Client: The target is an iron-containing alcohol dehydrogenase from Lactobacillales: MVKKFEFKPSLTLLDHVSDFLKVIPFVFGDLIVTNRYIIDAFDGLYENKVAQFLYLEDYFKAEPTDVALNQILLDLQDRQITRIFAIGGGSVIDVSKCLVYKTAQSFDDIQAMIKLETPAMRDLVILPTTSGTGSEVTNVSVFNREALGTKIGLVSDAFYAKRVVLIPELAKGMPYPVFIASAIDALSHAVESFLSPQATVFSRTFSKEAIQRLLIELEKVAVTHDIPDLKSLNSCLSASTMAGVAFSNAGCGPVHAMAYPIGAKFHLPHGRCIALCLVPTLKQYHQLGVDLSELSGVMKGNADLSDDLDWLYALDDLIMNVLSDKESYPLTEQECLEFSQSVMDNQERLLKHSPIPLQFEDIHTIFKTVAEHK

The starting minibinder is: MSIYERIFEKYKGLSREEFAKRMKENYPDLLDDSSRESFLFGKDDDDDDIDGNLELYLESFDDYKK

Computed backbone of the complex, before any changes:
């Protein structure tokens, strides 16, 4: 079995938005792909007369579509564009990845160029304004195929950014519940990528650092229950990107698989669903004989815990402490069975990254543990 | 000001219900971010819970008004 680790973008960390143009000045041929509300936070960029702007709210609302991309490509076909700046969240990044193919005139052209392994024809620079997805460090772009009513993930080495620029100041004022949801999701990315059978010493290095940083910051907010300072926010955003490098190579696993039917049923934010599933899933791994000693060593620090499961109980207590939503979401026995079947039927890609194969009964046990969780 | 500070400042005079409407109308990409995560990890048809993610912002809006 060949295990591969890829990390292609350079990373630039900037303390302030005002430093951005000093480090990467705009030149003729630059296109800024963004939303208007995002660009309002970049003082002085409105007065830039060198770069061109593409505002994605003119083409689609929440998620990009093949039809919207076709119109974008037509609108760009006569413009002199050599470098793409994706300034935004996952949808901005997904569209911008496809714009590296300067000769493409349609979504179908993009697919054909991917099949031919065509290299990028434009440089891609990503400034993520959201956290959690890791799309700034992946080679995946996701579109809704409107006529088919399905989503498609495009995968190409051309989609790796040349440069990722992290500016924690853009996340200043992040709401506490949003921060916690993002931090817990990033923690699960790091834990699951660490345990994945596809993990390498390279991807685990990023997983371990992300886990350590996130736990330090979560322990601080467990005391304060307040919006983190900029230094803490910087550490969490960096950890989120590190987790992204890890899971883009090693994948995520059953914790994410378990979370989705819960979120769909109770209309919960993703991070809350992850919080419910993380420790119950790790407990089942332990019950099935998975060796968690390396992970527990990363998470315990120097704590002297006398029970094999004490560190899992401590982790669960930490997670539940920091959540803003204290409600209980009990599952009925029927829901445990239905969710178990849904995971078995729909989540093979996530289940294959489990450190041990999970059968229906194992998944059912995890949901029963979630159902009893307070 | 950051993106989040600009959003909250722009709408701080609205009721919770009016703010929720504005978030859905003007920032649906912030509320739907996890759907791309879901596909990246192999789930095809999950429409991520926009209302659940919206609640994260509504809690903070109530606090911001204080």
């Amino acid at each position: 079995m060949v295990k591969k680790f890829e990390f292609k973008p350079s990373l630039t960390l900037l303390d302030h938005v005002s430093d951005f143009l000093k480090v990467i000045p705009f030149v003729f041929g630059d296109l800024i792909v963004t939303n208007r509300y995002i660009i309002d936070a970049f003082d002085g960029l409105y007065e830039n007369k060198v770069a061109q702007f593409l505002y994605l709210e003119d083409y689609f609302k929440a998620e990009p579509t093949d039809v919207a991309l076709n119109q974008i490509l037509l609108d760009l076909q006569d413009r002199q564009i050599t470098r793409i700046f994706a300034i935004g969240g996952g949808s901005v990044i997904d569209v911008s990845k496809c714009l590296v193919y300067k000769t493409a005139q349609s979504f179908d052209d993009i697919q054909a160029m991917i099949k031919l392994e065509t290299p990028a024809m434009r440089d891609l620079v990503i400034l993520p304004t959201t956290s959690g997805t890791g799309s700034e460090v992946t080679n995946v772009s996701v579109f809704n195929r409107e006529a088919l009513g399905t989503k498609i993930g495009l995968v190409s080495d051309a989609f790796y950014a040349k440069r990722v620029v992290l500016i924690p100041e853009l996340a200043k004022g992040m709401p506490y519940p949003v921060f916690i949801a993002s931090a817990i999701d990033a923690l699960s990315h790091a834990v699951e990528s660490f345990l994945s059978p596809q993990a390498t010493v390279f991807s685990r290095t990023f997983s371990k650092e992300a886990i350590q940083r996130l736990l330090i910051e979560l322990e601080k907010v467990a005391v304060t229950h307040d919006i983190p300072d900029l230094k803490s926010l910087n550490s969490c955003l960096s950890a989120s990107t590190m987790a992204g490098v890890a899971f883009s190579n090693a994948g995520c696993g059953p914790v994410h698989a378990m979370a989705y039917p819960i979120g769909a049923k109770f209309h919960l934010p993703h991070g809350r669903c992850i919080a419910l599933c993380l420790v119950p899933t790790l407990k089942q791994y332990h019950q099935l004989g998975v060796d968690l000693s390396e992970l527990s060593g990363v998470m315990k620090g120097n704590a002297d815990l006398s029970d094999d499961l004490d560190w899992l109980y401590a982790l669960d207590d930490l997670i539940m402490n920091v959540l803003s939503d204290k409600e209980s979401y009990p599952l009925t026995e029927q829901e445990c069975l239905e969710f178990s079947q849904s995971v078995m039927d729909n989540q093979e890609r996530l289940l294959k990254h489990s450190p041990i194969p999970l059968q229906f009964e194992d998944i059912h046990t995890i949901f029963k543990t979630v159902a009893e969780h307070k | 000001m950051s993106i989040y500070e600009r959003i909250f400042e722009k709408y701080k005079g609205l009721s919770r219900e009016e703010f929720a409407k504005r978030m859905k109308e003007n920032y649906p990409d912030l509320l739907d971010d996890s759907s791309r995560e879901s596909f990246l990890f192999g789930k095809d048809d999950d429409d991520d819970d926009i209302d659940g993610n919206l609640e994260l912002y509504l809690e903070s809006f109530d606090d911001y008004k204080k």

Consultant: Every structure and every effect on binding described here comes from computation, not experiment.

Client: Would mutating serine 34 to tyrosine and asparagine 53 to glutamate hurt how this binder sticks?

Consultant: No, it's predicted to help, actually. Glu53 keeps the contact with target Pro269 and adds a hydrogen bond to the neighbouring His270 backbone. Tyr34 grazes target Ser182 and Asp185, where serine had no steady partner. Either could be responsible, and both enter the reference, our best design so far.

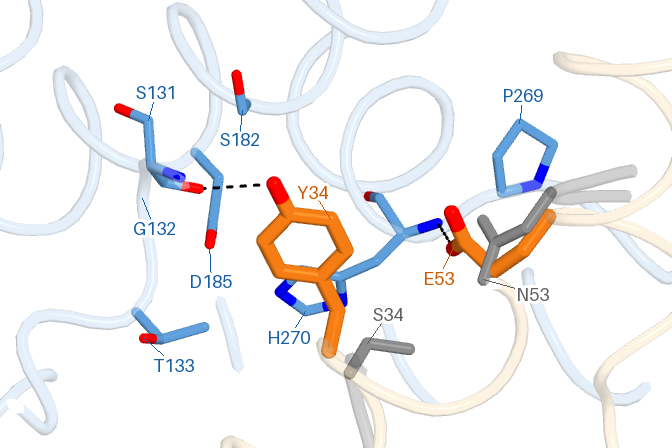
Serine 34 to tyrosine and asparagine 53 to glutamate near target Ser182, Asp185, Pro269 and His270, with old side chains gray, new ones orange and target residues blue. Throughout, dashed lines are the polar contacts of just the one model drawn; the discussion ignores those that don't recur across predictions.

Client: Is binding better after phenylalanine 41 to valine and glutamate 53 to tryptophan?

Consultant: No, it's predicted to be far worse. This candidate can't be placed reliably, so its contacts are unknown. Valine probably can't fill the ring's space among target His189, Phe247, Cys252, His256 and Leu350, but losing Glu53's hydrogen bond may also count. The reference stays.

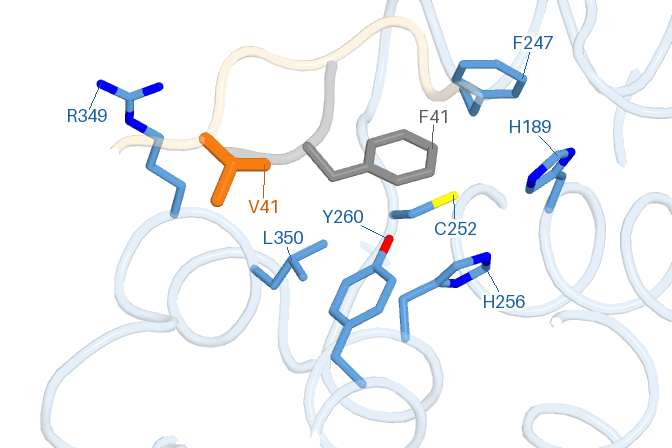
Phenylalanine 41 to valine, overlaid on the earlier pose, among target His189, Phe247, His256 and Leu350.

Client: What is the expected outcome of leucine 30 to methionine?

Consultant: Probably unchanged binding. Both hydrophobic side chains rest against target Tyr37 and seem to do the same job. The reference keeps leucine.

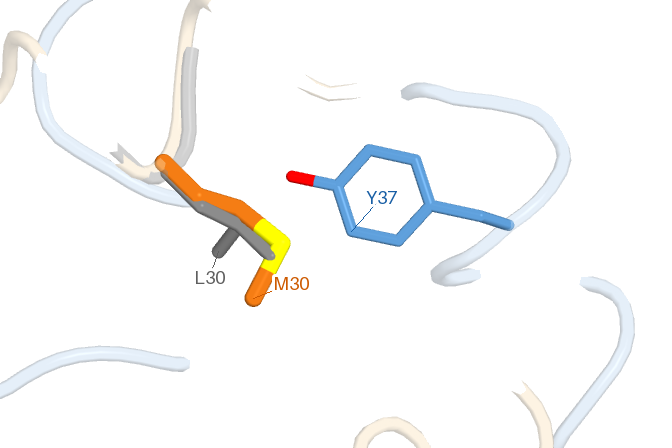
Leucine 30 to methionine beside target Tyr37.

Client: Is aspartate 33 to glutamate, with aspartate 48 to alanine, deleterious?

Consultant: No, it is modelled as advantageous, and both join the reference. Glu33 retains hydrogen bonds to target Thr130 and the Gly90 backbone, and its longer chain now also lies against Gly89, Thr130 and Thr133. Binder position 48 has no steady contact either way, though removing its charge could contribute.

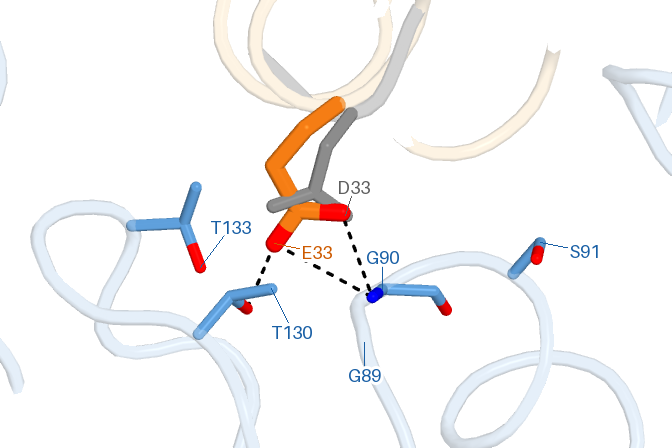
Aspartate 33 to glutamate near target Gly89, Gly90, Thr130 and Thr133.

Client: Would isoleucine 3 to glycine and arginine 36 to proline hurt?

Consultant: Yes, they're predicted to hurt badly. Ile3 nestles against target Tyr37, Ile38 and Phe42, a patch glycine hardly reaches. Pro36 meets target Thr133 and Phe247 but loses arginine's salt bridge to Asp94. Both replacements also tend to destabilize helices, and neither is kept.

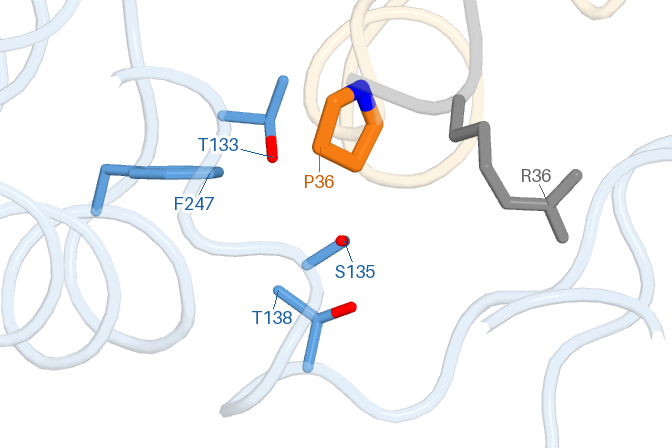
Arginine 36 to proline, with the old binder overlaid on the new pose, near target Thr133 and Phe247.

Client: Is binding better after glutamate 37 to lysine and aspartate 44 to glutamate, or not?

Consultant: Not better; it's predicted to be about the same. Lys37 turns a like-charge approach to target Asp185 into a salt bridge and still hydrogen-bonds to His189, His256 and His270. Binder residue 44 stays peripheral. Contacts lost elsewhere may offset the improved charge pairing. The reference stands.

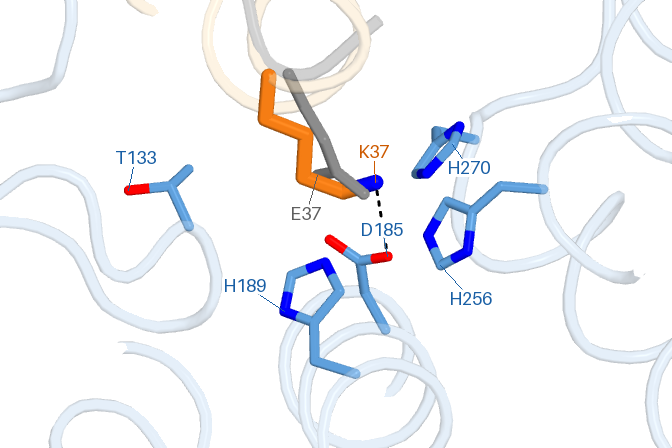
Glutamate 37 to lysine among target Asp185, His189, His256 and His270.

Client: What should I expect from tyrosine 27 to glutamine and glutamate 33 to arginine?

Consultant: Diminished binding is expected, so both are dropped. Arg33 hydrogen-bonds to target Ser131 and Ser182, abandoning glutamate's fit against Gly89, Gly90 and Thr130. Gln27 still touches target Tyr37, but without an aromatic ring. Either change could be costly.

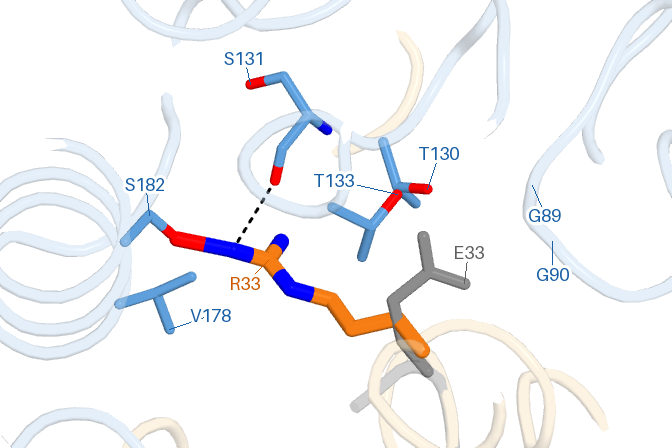
Glutamate 33 to arginine near target Gly90, Thr130, Ser131 and Ser182.

Client: Is aspartate 49 to glutamate deleterious?

Consultant: No, it is predicted to be advantageous and enters the reference. Its own contacts don't explain why: it gives up a hydrogen bond to target His267 and only brushes Tyr260, Leu268 and His270. The benefit may be indirect, since binder Leu40 gains contacts with target Val142 and Arg349, and binder Ala48 with target Ala264.

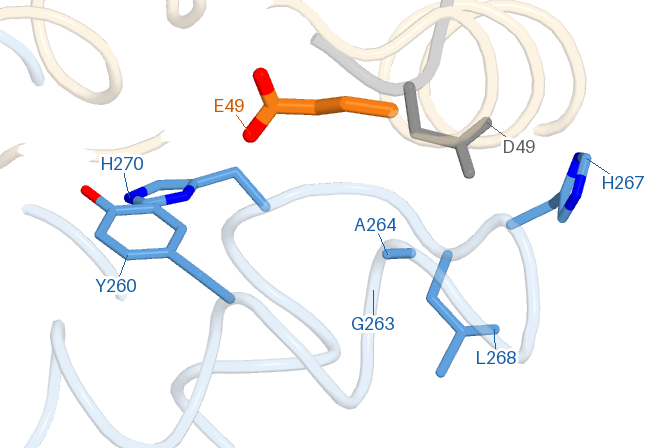
Aspartate 49 to glutamate near target Tyr260, His267, Leu268 and His270.

Client: Would arginine 36 to lysine and serine 38 to methionine hurt?

Consultant: Yes, they're predicted to hurt, and the reference stays. Lys36 preserves the salt bridge to target Asp94 but loses contact with Gly90, so charge alone may not suffice. Met38 touches target Tyr260 as serine did, while binder Phe41 loses that partner, perhaps through crowding.

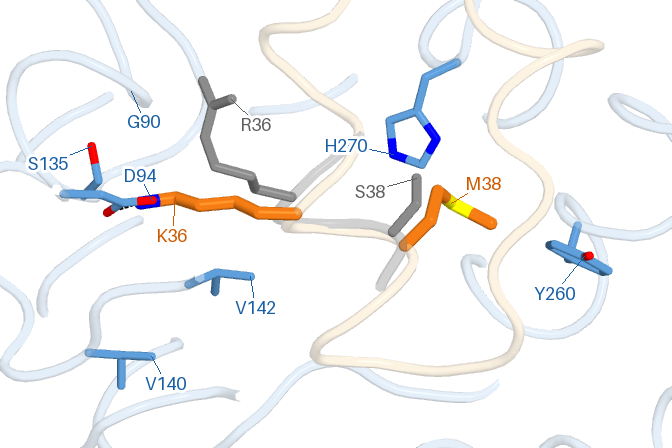
Arginine 36 to lysine and serine 38 to methionine near target Gly90, Asp94, Val142 and Tyr260.

Client: Is binding better after phenylalanine 8 to tyrosine and phenylalanine 39 to glutamate?

Consultant: No, it's computed to be worse, so neither is kept. Tyr8 maintains the contact with target Pro175. Phe39 lies on target Val142, Lys151 and Ile152, whereas Glu39 moves to target Arg349 and His353. Uncovering that largely nonpolar strand surface is a plausible cost.

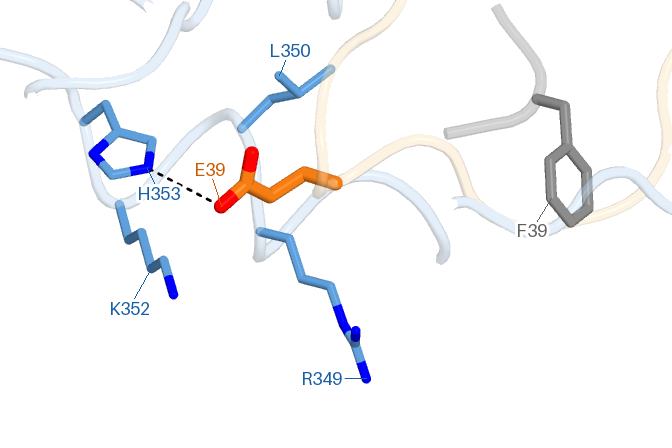
Phenylalanine 39 to glutamate, with the old binder overlaid on the new pose, near target Arg349 and His353.

Client: What is the expected outcome of aspartate 32 to serine and lysine 43 to glycine?

Consultant: Improved binding is the prediction, and this candidate becomes the reference. Ser32 removes a negative charge beside target Glu63, probably easing repulsion. Gly43 gives up most of lysine's contact with target Tyr260 but may let the loop settle, as binder Asp45 now reaches target Ala264.

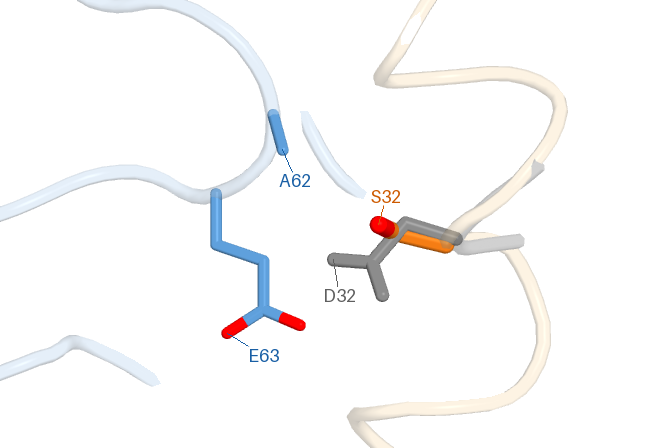
Aspartate 32 to serine beside target Ala62 and Glu63.

Client: Is serine 2 to tyrosine, with tyrosine 57 to phenylalanine, deleterious?

Consultant: Yes, it's modelled as deleterious. Tyr2 leans on target Phe42, Glu169 and Lys172 but forfeits serine's hydrogen bond to the Lys172 backbone. Phe57 still touches target Val178, though its missing hydroxyl could matter too. The reference is unchanged.

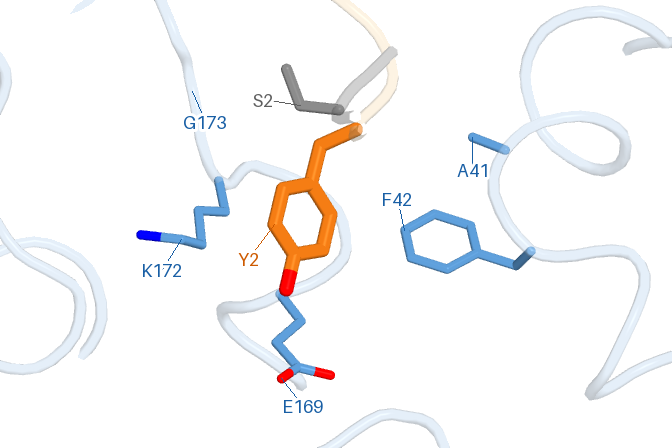
Serine 2 to tyrosine near target Phe42, Glu169 and Lys172.

Client: Would alanine 48 to leucine and leucine 56 to histidine hurt?

Consultant: Yes, they're predicted to hurt, so both are set aside. Leu48 loses alanine's contacts with target Ala264 and His267, possibly because it is too bulky. His56 keeps target Pro177 and Pro269 but loses Val178, suggesting a polar ring suits this hydrophobic patch less well.

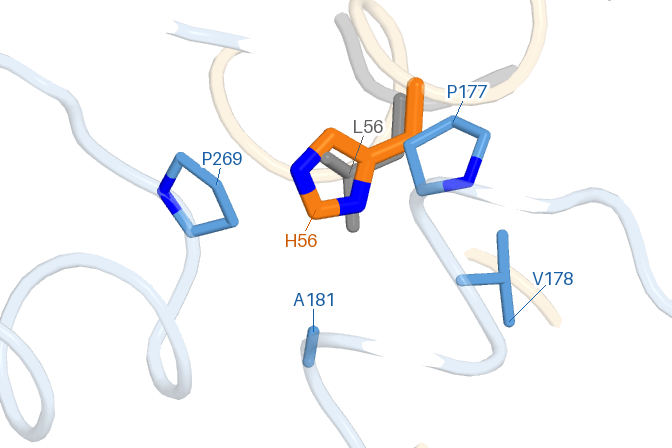
Leucine 56 to histidine near target Pro177, Val178 and Pro269.

Client: Is binding better after phenylalanine 8 to methionine and leucine 30 to isoleucine?

Consultant: No, it's expected to be worse. Met8 only skims target Pro175, where phenylalanine offered a broad aromatic face. Ile30 still meets target Tyr37, though branching near the backbone may suit its helix less. The reference holds.

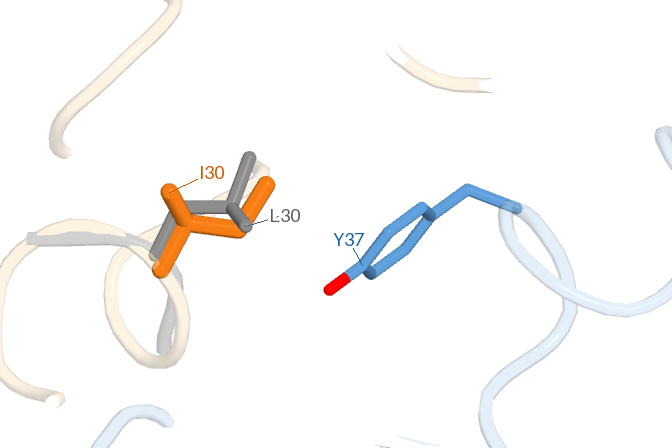
Leucine 30 to isoleucine beside target Tyr37.

Client: What is the expected outcome of arginine 6 to lysine and tyrosine 34 to glycine?

Consultant: Greatly diminished binding is predicted, so neither is adopted. Lys6 keeps the contact with target Ala41 and adds a hydrogen bond to the Asp40 backbone. Gly34 looks the likelier cause: it removes the ring lying against target Thr133 and His270 and may loosen the helix.

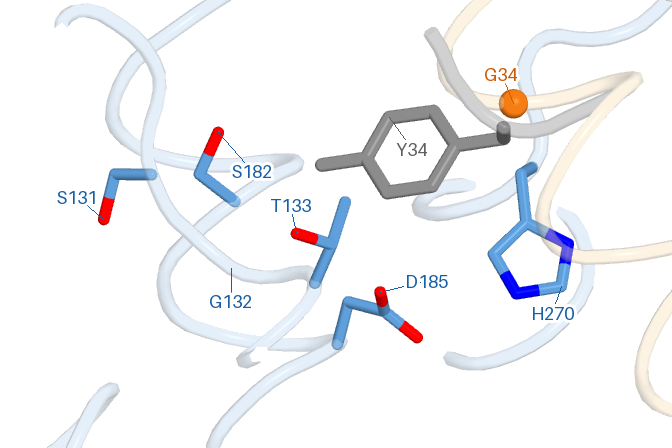
Tyrosine 34 to glycine near target Thr133 and His270.

Client: Which candidate is best overall?

Consultant: The current reference, predicted to bind far better than the start, with a confidently modelled interface. It carries Ser32, Glu33, Tyr34, Gly43, Ala48, Glu49 and Glu53: MSIYERIFEKYKGLSREEFAKRMKENYPDLLSEYSRESFLFGGDDDDAEIDGELELYLESFDDYKK

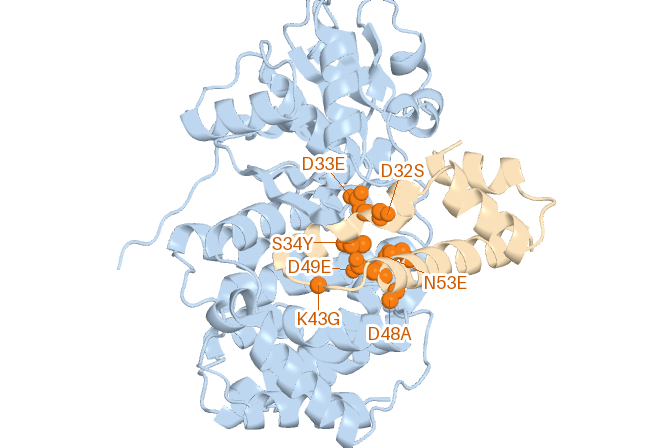
The final complex, with the target pale blue, the binder pale orange and side chains that differ from the start as orange spheres.

Client: What does this target want from a binder?

Consultant: Most mutations come in pairs, so individual preferences are inferences. In the binder's central helix, the predictions favor glutamate at 33 for target Gly90 and Thr130, tyrosine at 34 for target Thr133 and His270, and arginine at 36 for target Asp94. They also favor phenylalanines at 39 and 41, covering target Val142 and the pocket around Phe247.

On the flanks, they favor hydrophobic Ile3 against target Tyr37, an aromatic residue at 8 against target Pro175, and Leu56 against target Val178, with hydrogen bonds from binder Ser2 and Glu53. Small, uncharged residues suit binder positions 32, 43 and 48, and glutamate outranks aspartate at 49. Methionine at 30 and lysine at 37 appear tolerated.

The predictions argue against glycine or proline at helical contact positions, smaller or more polar replacements for the hydrophobic anchors, arginine at 33, and an acid at 32 beside target Glu63.